The target is an ArsR family transcriptional regulator from the TACK group.

Target sequence: MEPILEILKDGKWHSIKEIEEKTKLHEYKLQIIIGFLTNFNFVEMRKDRGEIKAAPDFLRIIRTEKPK

Starting minibinder: SEEAIFRATIAELLPAQIRLILREVKKLGGKQSKKSFRRIVRKVRRALKRIIPADEAERLLNEALEEVIEEDGEEFADVLQDGDYPAFAFLRQ

The two are predicted to dock like this:
């Protein structure tokens, strides 16, 4: 299982299917998390490809966040 | 379990969200930044309670706030000062 912030840290587009496989979250729970992120503009989404990436301001924050 | 992964994912995201909110509200300056932060945190708390049990939402949010205050509290003191943030109370003199 890979944390979602680690997936998004590269600043690239990732498919929702890829994120499901890496996080081991069921699709409906992952959609809840993505809605939460989108509601505050933390991610950009391209619906025609089912992909998300960290928005620029959010990317800067997650790249500077110390590991726990 | 999937529920544990779900809650762990939310717990991972909250400190980053709080930092982003702090950076955005800090641009407002003065008392407006303090009021806006409290209002937005209240909205985040309410949103969390819709997706996880209320006691878990309070615990995860408080833990994330404490983490951010402990790590970045000095940078955002002008937003956080005089607020009801228990971890920040140790920094006031």
């Amino acid at each position: 299982m890979e944390p979602i912030l680690e997936i998004l840290k590269d600043g690239k587009w990732h498919s929702i299917k890829e994120i499901e496989e890496k996080t081991k979250l069921h699709e409906y729970k992952l959609q809840i998390i993505i809605g939460f992120l989108t509601n505050f503009n933390f991610v950009e989404m391209r619906k025609d490809r089912g992909e998300i990436k960290a928005a620029p301001d959010f990317l800067r924050i997650i790249r500077t966040e110390k590991p726990k | 379990s999937e529920e544990a992964i779900f809650r762990a994912t939310i717990a991972e995201l909250l400190p980053a969200q709080i930092r982003l909110i702090l950076r955005e509200v800090k641009k407002l300056g003065g008392k407006q930044s303090k009021k806006s932060f409290r209002r937005i945190v209240r909205k985040v708390r309410r949103a969390l309670k819709r997706i996880i049990p209320a006691d878990e939402a309070e615990r995860l949010l408080n833990e994330a706030l404490e983490e951010v205050i402990e790590e970045d509290g000095e940078e955002f003191a002008d937003v956080l000062q005089d607020g009801d943030y228990p971890a920040f109370a140790f920094l006031r003199q």

All structures and binding effects here are model predictions, and experiments might show otherwise.

What happens when binder Phe6 goes to Trp and Glu12 to Tyr?

Prediction: The pair is deleterious, and the model cannot place the binder reliably. In the starting design, both sit on the first helix, Phe6 against target Lys29, Ile32 and Ile33, and Glu12 against Pro3 and Leu5. Either bulkier side chain could crowd its site.

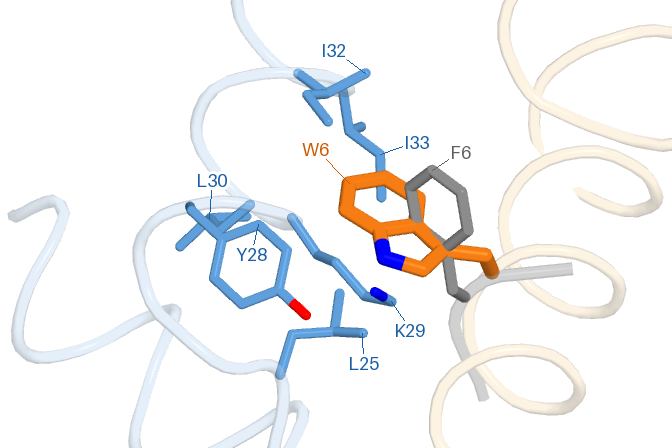
Phe6 to Trp near target Lys29, Ile32 and Ile33, with the old side chain gray, the new one orange and target residues blue. Dashes in these pictures mark polar contacts in a single prediction; the text goes by what most predictions agree on, which may be fewer bonds.

How does binder Glu2 to Arg fare?

Prediction: It scores below the incumbent, the best design so far. Glu2, at the start of the first helix, hydrogen-bonds to the backbone of target His26 and lies against Lys29. Arginine's placement is uncertain, but its positive charge probably suits that lysine poorly.

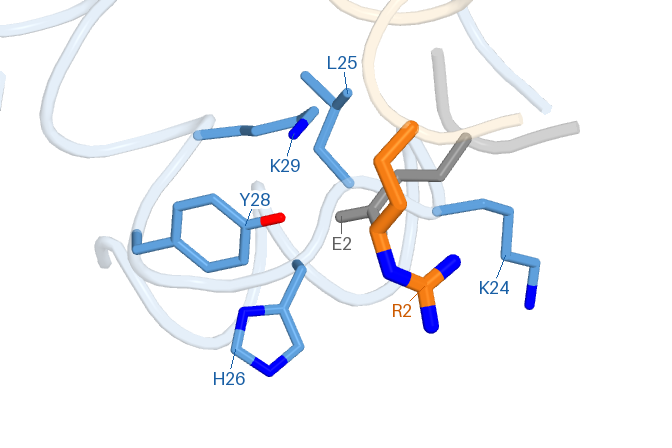
Glu2 to Arg beside target His26 and Lys29.

What about binder Glu2 to Leu with Leu20 to Lys?

Prediction: The modelled interaction gets weaker, with no dependable binding arrangement. Leucine's side chain cannot hydrogen-bond to target His26. Farther along the first helix, lysine puts a charge where Leu20 meets target Phe42, Asp57, Phe58 and Ile61, a mostly nonpolar patch. Either could be responsible.

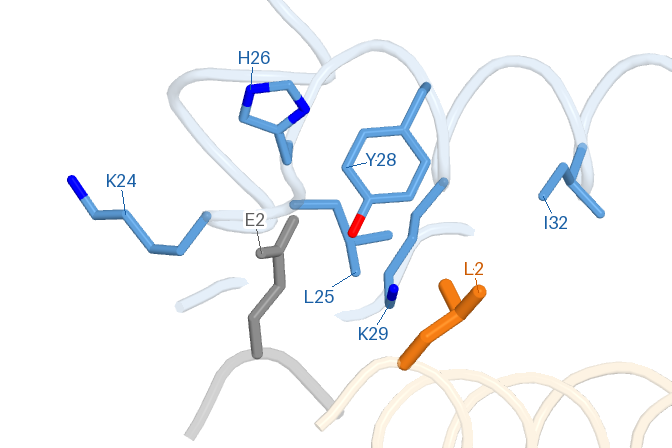
Glu2 to Leu beside target His26 and Lys29.

What does binder Glu2 to Asp do?

Prediction: It is beneficial, and this design becomes the incumbent. Aspartate keeps the hydrogen bond to target His26 and the contact with Lys29, while binder Thr9 loses touch with target Ile4. The shorter acid may hold its charge in place more easily, though the contacts alone do not explain the gain.

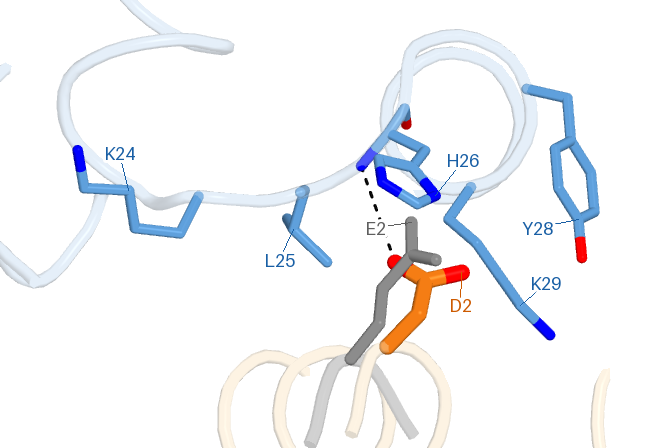
Glu2 to Asp beside target His26 and Lys29.

How do binder Gln17 to Val and Lys43 to Phe affect the design?

Prediction: Together they score far below the incumbent and leave the docking uncertain. Gln17, on the first helix, rests against target Phe36 and Phe42, while Lys43, on the second, only grazes Phe40. Branched valine may fit poorly, but its effect cannot be separated from the new phenylalanine's.

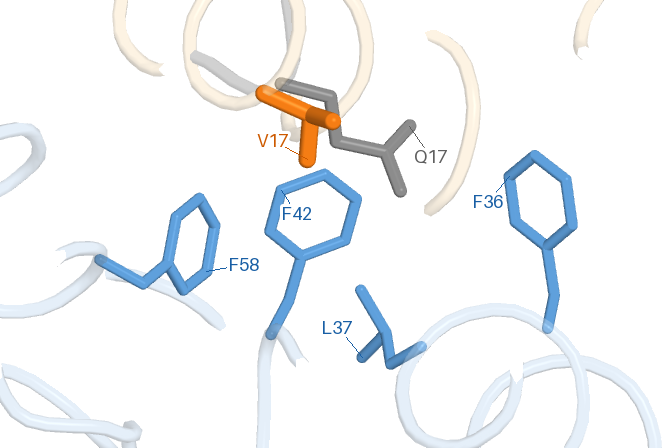
Gln17 to Val near target Phe36 and Phe42.

What follows from binder Glu3 to His plus Ala47 to Val?

Prediction: The combination is expected to reduce affinity, and no clear complex emerges. Histidine gives up the first helix's salt bridge from Glu3 to target Lys29. Valine adds bulk where Ala47, on the second helix, lies against target Phe36 and Phe40. Lost attraction and crowding are both plausible.

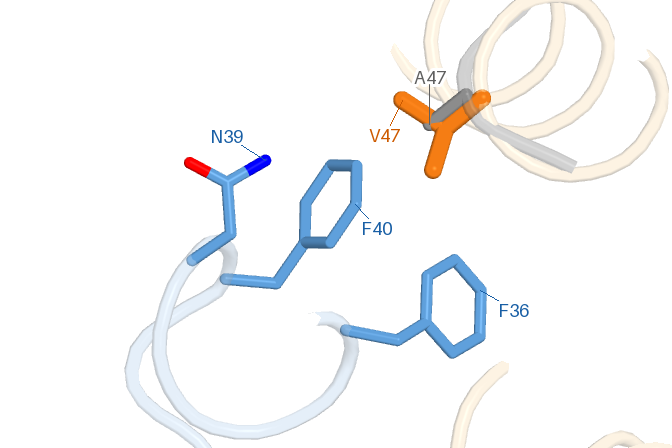
Ala47 to Val near target Phe36 and Phe40.

Suppose binder Glu12 goes to Asp and Leu13 to Gln?

Prediction: The modelled interaction gets much weaker, and the binder's position becomes doubtful. In the incumbent, Glu12 hydrogen-bonds to the backbone of target Leu5, and Leu13 nestles among Ile4, Leu5, Ile33 and Leu37. Aspartate may fall short of that bond, and glutamine brings a polar amide into a hydrophobic site.

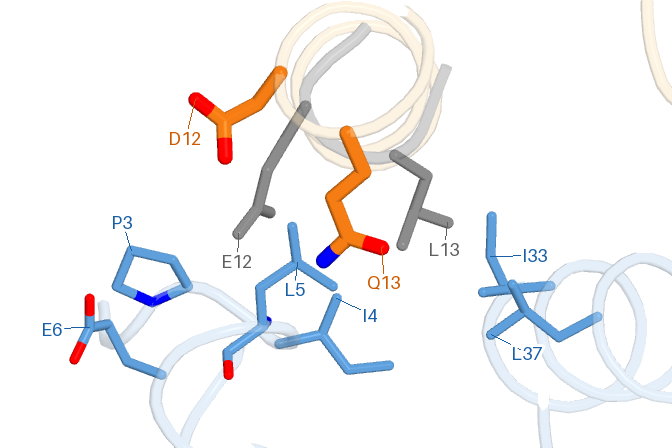
Glu12 to Asp and Leu13 to Gln near target Ile4, Leu5, Ile33 and Leu37.

What is the effect of binder Ala47 to Gly?

Prediction: This substitution is strongly deleterious, yielding no trustworthy complex. It removes the methyl group that touches target Phe36 and Phe40. Glycine also tends to loosen helices, so both packing and the second helix may suffer.

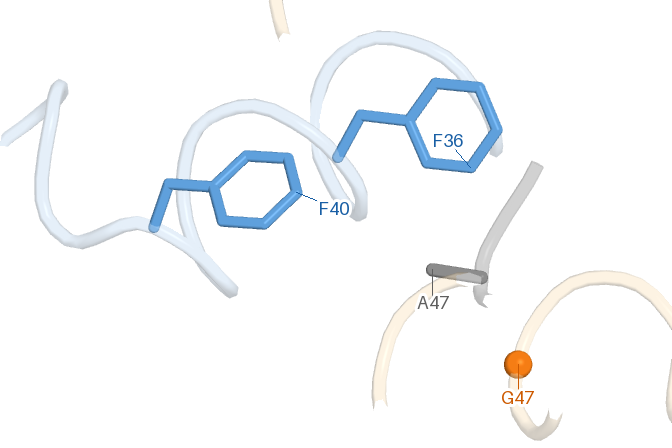
Ala47 to Gly near target Phe36 and Phe40.

How does the design respond to binder Leu20 to Asp?

Prediction: Affinity is expected to fall sharply, and the docking is unresolved. Leucine covers target Phe42, Phe58 and Ile61, next to Asp57. Aspartate would probably bury a charge among those nonpolar groups and repel the neighboring acid.

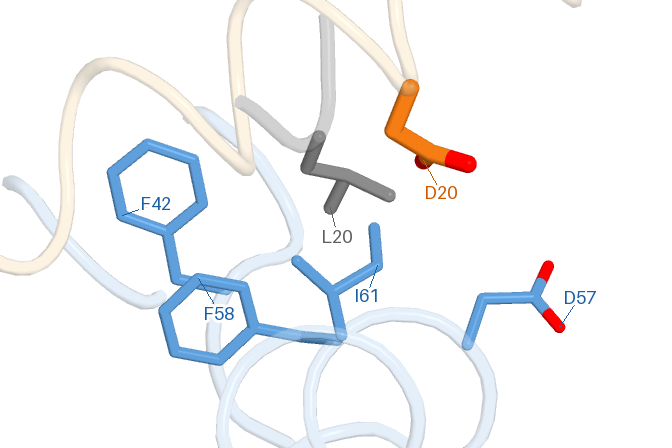
Leu20 to Asp near target Phe42, Asp57, Phe58 and Ile61.

And binder Ile5 to Met?

Prediction: It scores far below the incumbent, with the binder's placement in doubt. Ile5, on the first helix, contacts target Met1, Lys24 and Leu25. Methionine is also hydrophobic, so its longer, more flexible shape may be at issue, though the size of the loss is unexplained.

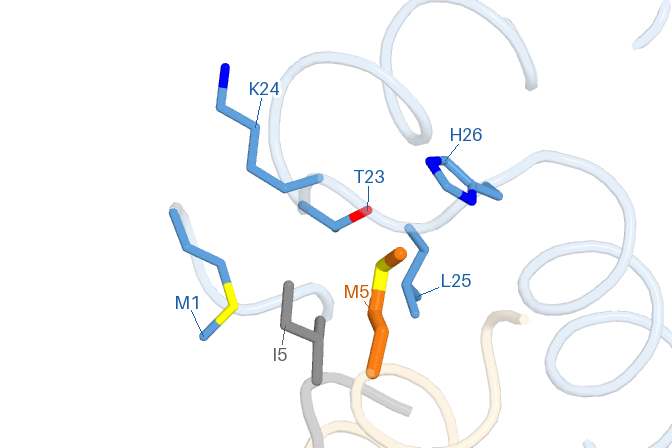
Ile5 to Met near target Met1, Lys24 and Leu25.

What comes of binder Glu3 to Lys?

Prediction: The modelled interaction weakens greatly, and no arrangement is convincing. Glu3 forms a salt bridge with target Lys29, so reversing the charge likely turns attraction into repulsion. This fits the earlier design with histidine here, which also lacked the acid.

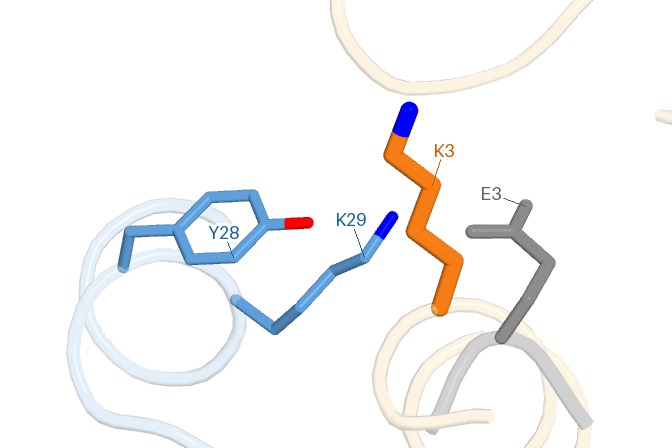
Glu3 to Lys beside target Lys29.

How does binder Leu14 to Met compare?

Prediction: It is strongly deleterious, and the model settles on no reliable complex. Leu14, midway along the first helix, only brushes target Phe36. So slight a contact does not account for the result.

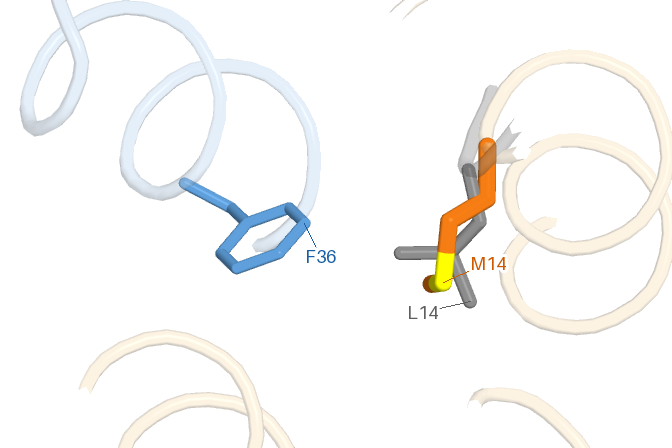
Leu14 to Met near target Phe36.

What if binder Leu20 goes to Thr?

Prediction: A large drop in affinity is expected, with the binding geometry uncertain. Threonine is shorter and more polar than leucine, and probably cannot cover target Phe42, Phe58 and Ile61. Avoiding a charge here appears insufficient.

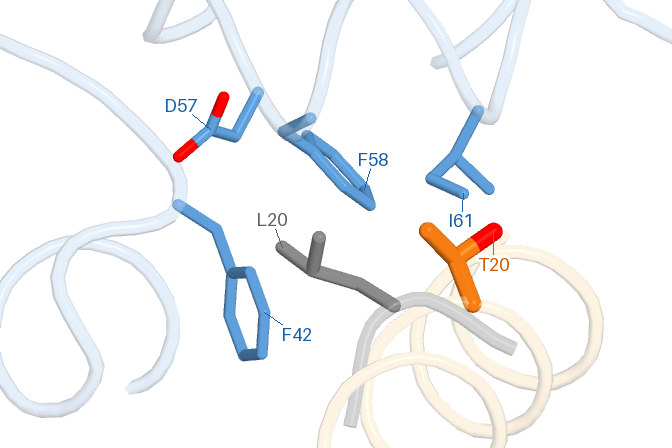
Leu20 to Thr near target Phe42, Phe58 and Ile61.

Where do binder Phe6 to Ala and Leu13 to Ala leave the design?

Prediction: It scores far below the incumbent and cannot be docked with assurance. Phe6 covers target Lys29, Ile32 and Ile33, while Leu13 meets Ile4, Leu5, Ile33 and Leu37. Two alanines likely leave much of this surface unfilled, though each one's share is unknown.

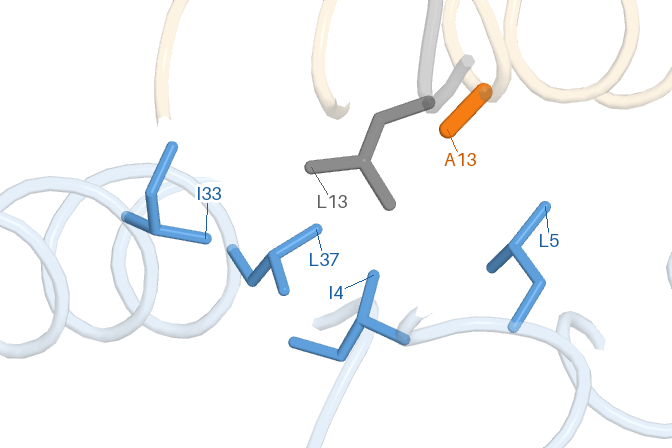
Leu13 to Ala near target Ile4, Leu5, Ile33 and Leu37.

What does binder Gln17 to Gly bring?

Prediction: The modelled interaction gets much stronger, making this design the incumbent. Glutamine lay against target Phe36 and Phe42, whereas glycine just skims Phe42 and Phe58. Removing the side chain may relieve crowding or spare a polar group from burial among aromatic rings. The earlier design with valine here is compatible with a shortage of room.

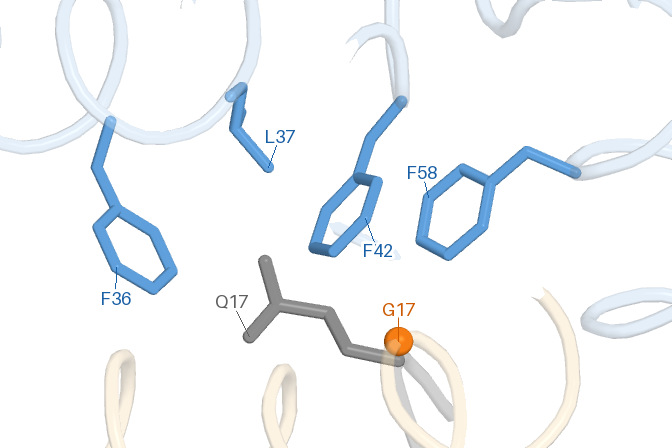
Gln17 to Gly near target Phe36, Phe42 and Phe58.

What happens with binder Leu13 to Ile and Pro15 to Val?

Prediction: The pair is expected to enhance affinity and is carried forward. Ile13 keeps target Ile33 and Leu37 but trades Ile4 and Leu5 for Phe36 and Phe42. Val15, like the proline, only grazes target Glu65. Binder Leu14 gains packing against target Phe36, while binder Lys43 loses Phe40 and binder Val44 loses Phe36. The new aromatic contacts may help, as may removing a proline from the first helix, but neither substitution is tested alone.

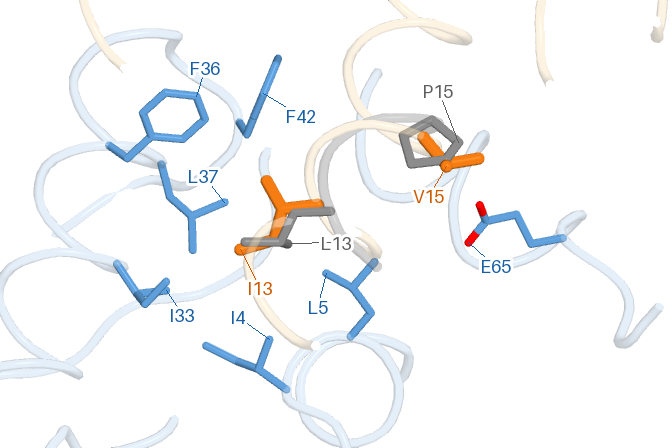
Leu13 to Ile and Pro15 to Val with target Ile33, Phe36, Leu37, Phe42 and Glu65.

How does binder Val44 to Tyr turn out?

Prediction: It scores below the incumbent. On the second helix, valine touches target Phe40, and tyrosine reaches Phe42 as well. Binder Ile5 gains contact with target Met1, but binder Leu14 loses Phe36. The larger ring may shift the binder enough to outweigh the added contacts.

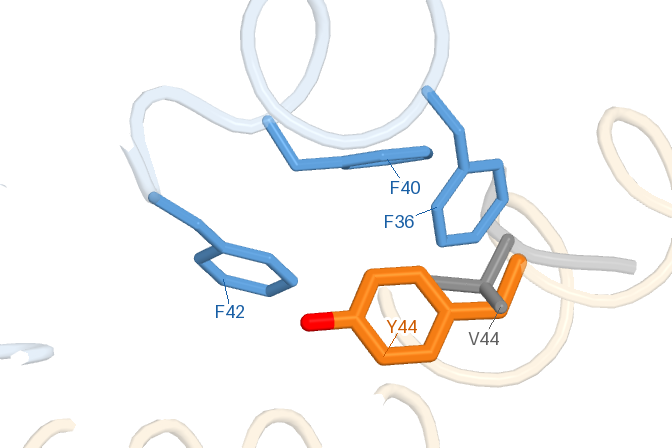
Val44 to Tyr near target Phe36, Phe40 and Phe42.

What is the result of binder Leu20 to Tyr?

Prediction: The substitution is deleterious. Tyrosine meets the same target residues as leucine, Phe42, Asp57, Phe58 and Ile61, so the contacts offer no direct explanation. Considering the lysine, aspartate and threonine designs too, this site seems to prefer a medium-sized, fully nonpolar side chain.

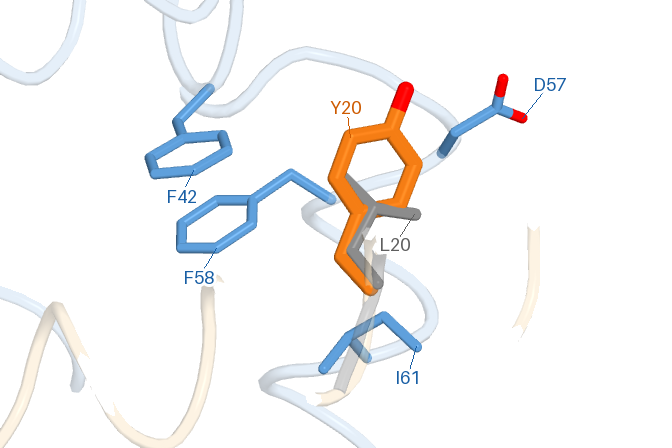
Leu20 to Tyr near target Phe42, Asp57, Phe58 and Ile61.

The best design overall carries Glu2 to Asp, Leu13 to Ile, Pro15 to Val and Gln17 to Gly. It scores far above the starting design, and its interface is predicted with confidence.

Final sequence: SDEAIFRATIAEILVAGIRLILREVKKLGGKQSKKSFRRIVRKVRRALKRIIPADEAERLLNEALEEVIEEDGEEFADVLQDGDYPAFAFLRQ

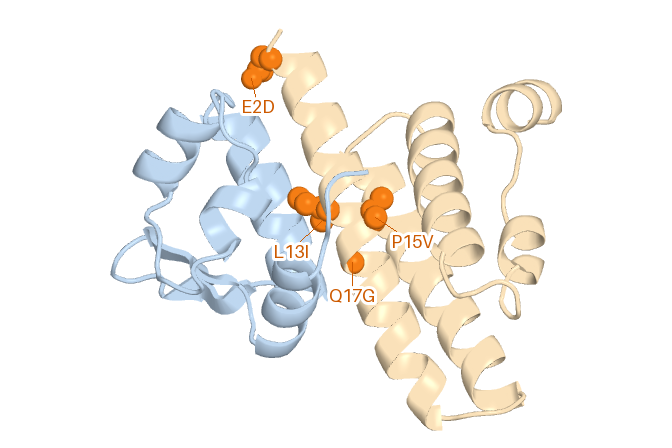
The final complex, with the target pale blue, the binder pale orange and side chains that differ from the start as orange spheres.

The predictions favor a binder whose first helix lays hydrophobic side chains along the target's nonpolar surface: Ile5 on target Leu25, Phe6 on Ile32 and Ile33, Ile13 among Ile33, Phe36, Leu37 and Phe42, Leu14 on Phe36, and Leu20 against Phe42, Phe58 and Ile61. Among these, binder position 17 does best as glycine. On the second helix, the compact Val44 and Ala47 suit target Phe40, with Ala47 also meeting Phe36.

At the start of the first helix, the predictions favor acids. In the final model, binder Asp2 and Glu3 both form salt bridges with target Lys29, and Asp2 hydrogen-bonds to the His26 backbone. Farther along, binder Arg19 pairs with target Glu65, though no design tests this.

The predictions argue against positive charge at binder positions 2 and 3, polar or charged residues at 20, tyrosine at 20 or 44, methionine at 5 or 14, and glycine at 47. Matching each site's shape appears to matter more than adding contacts.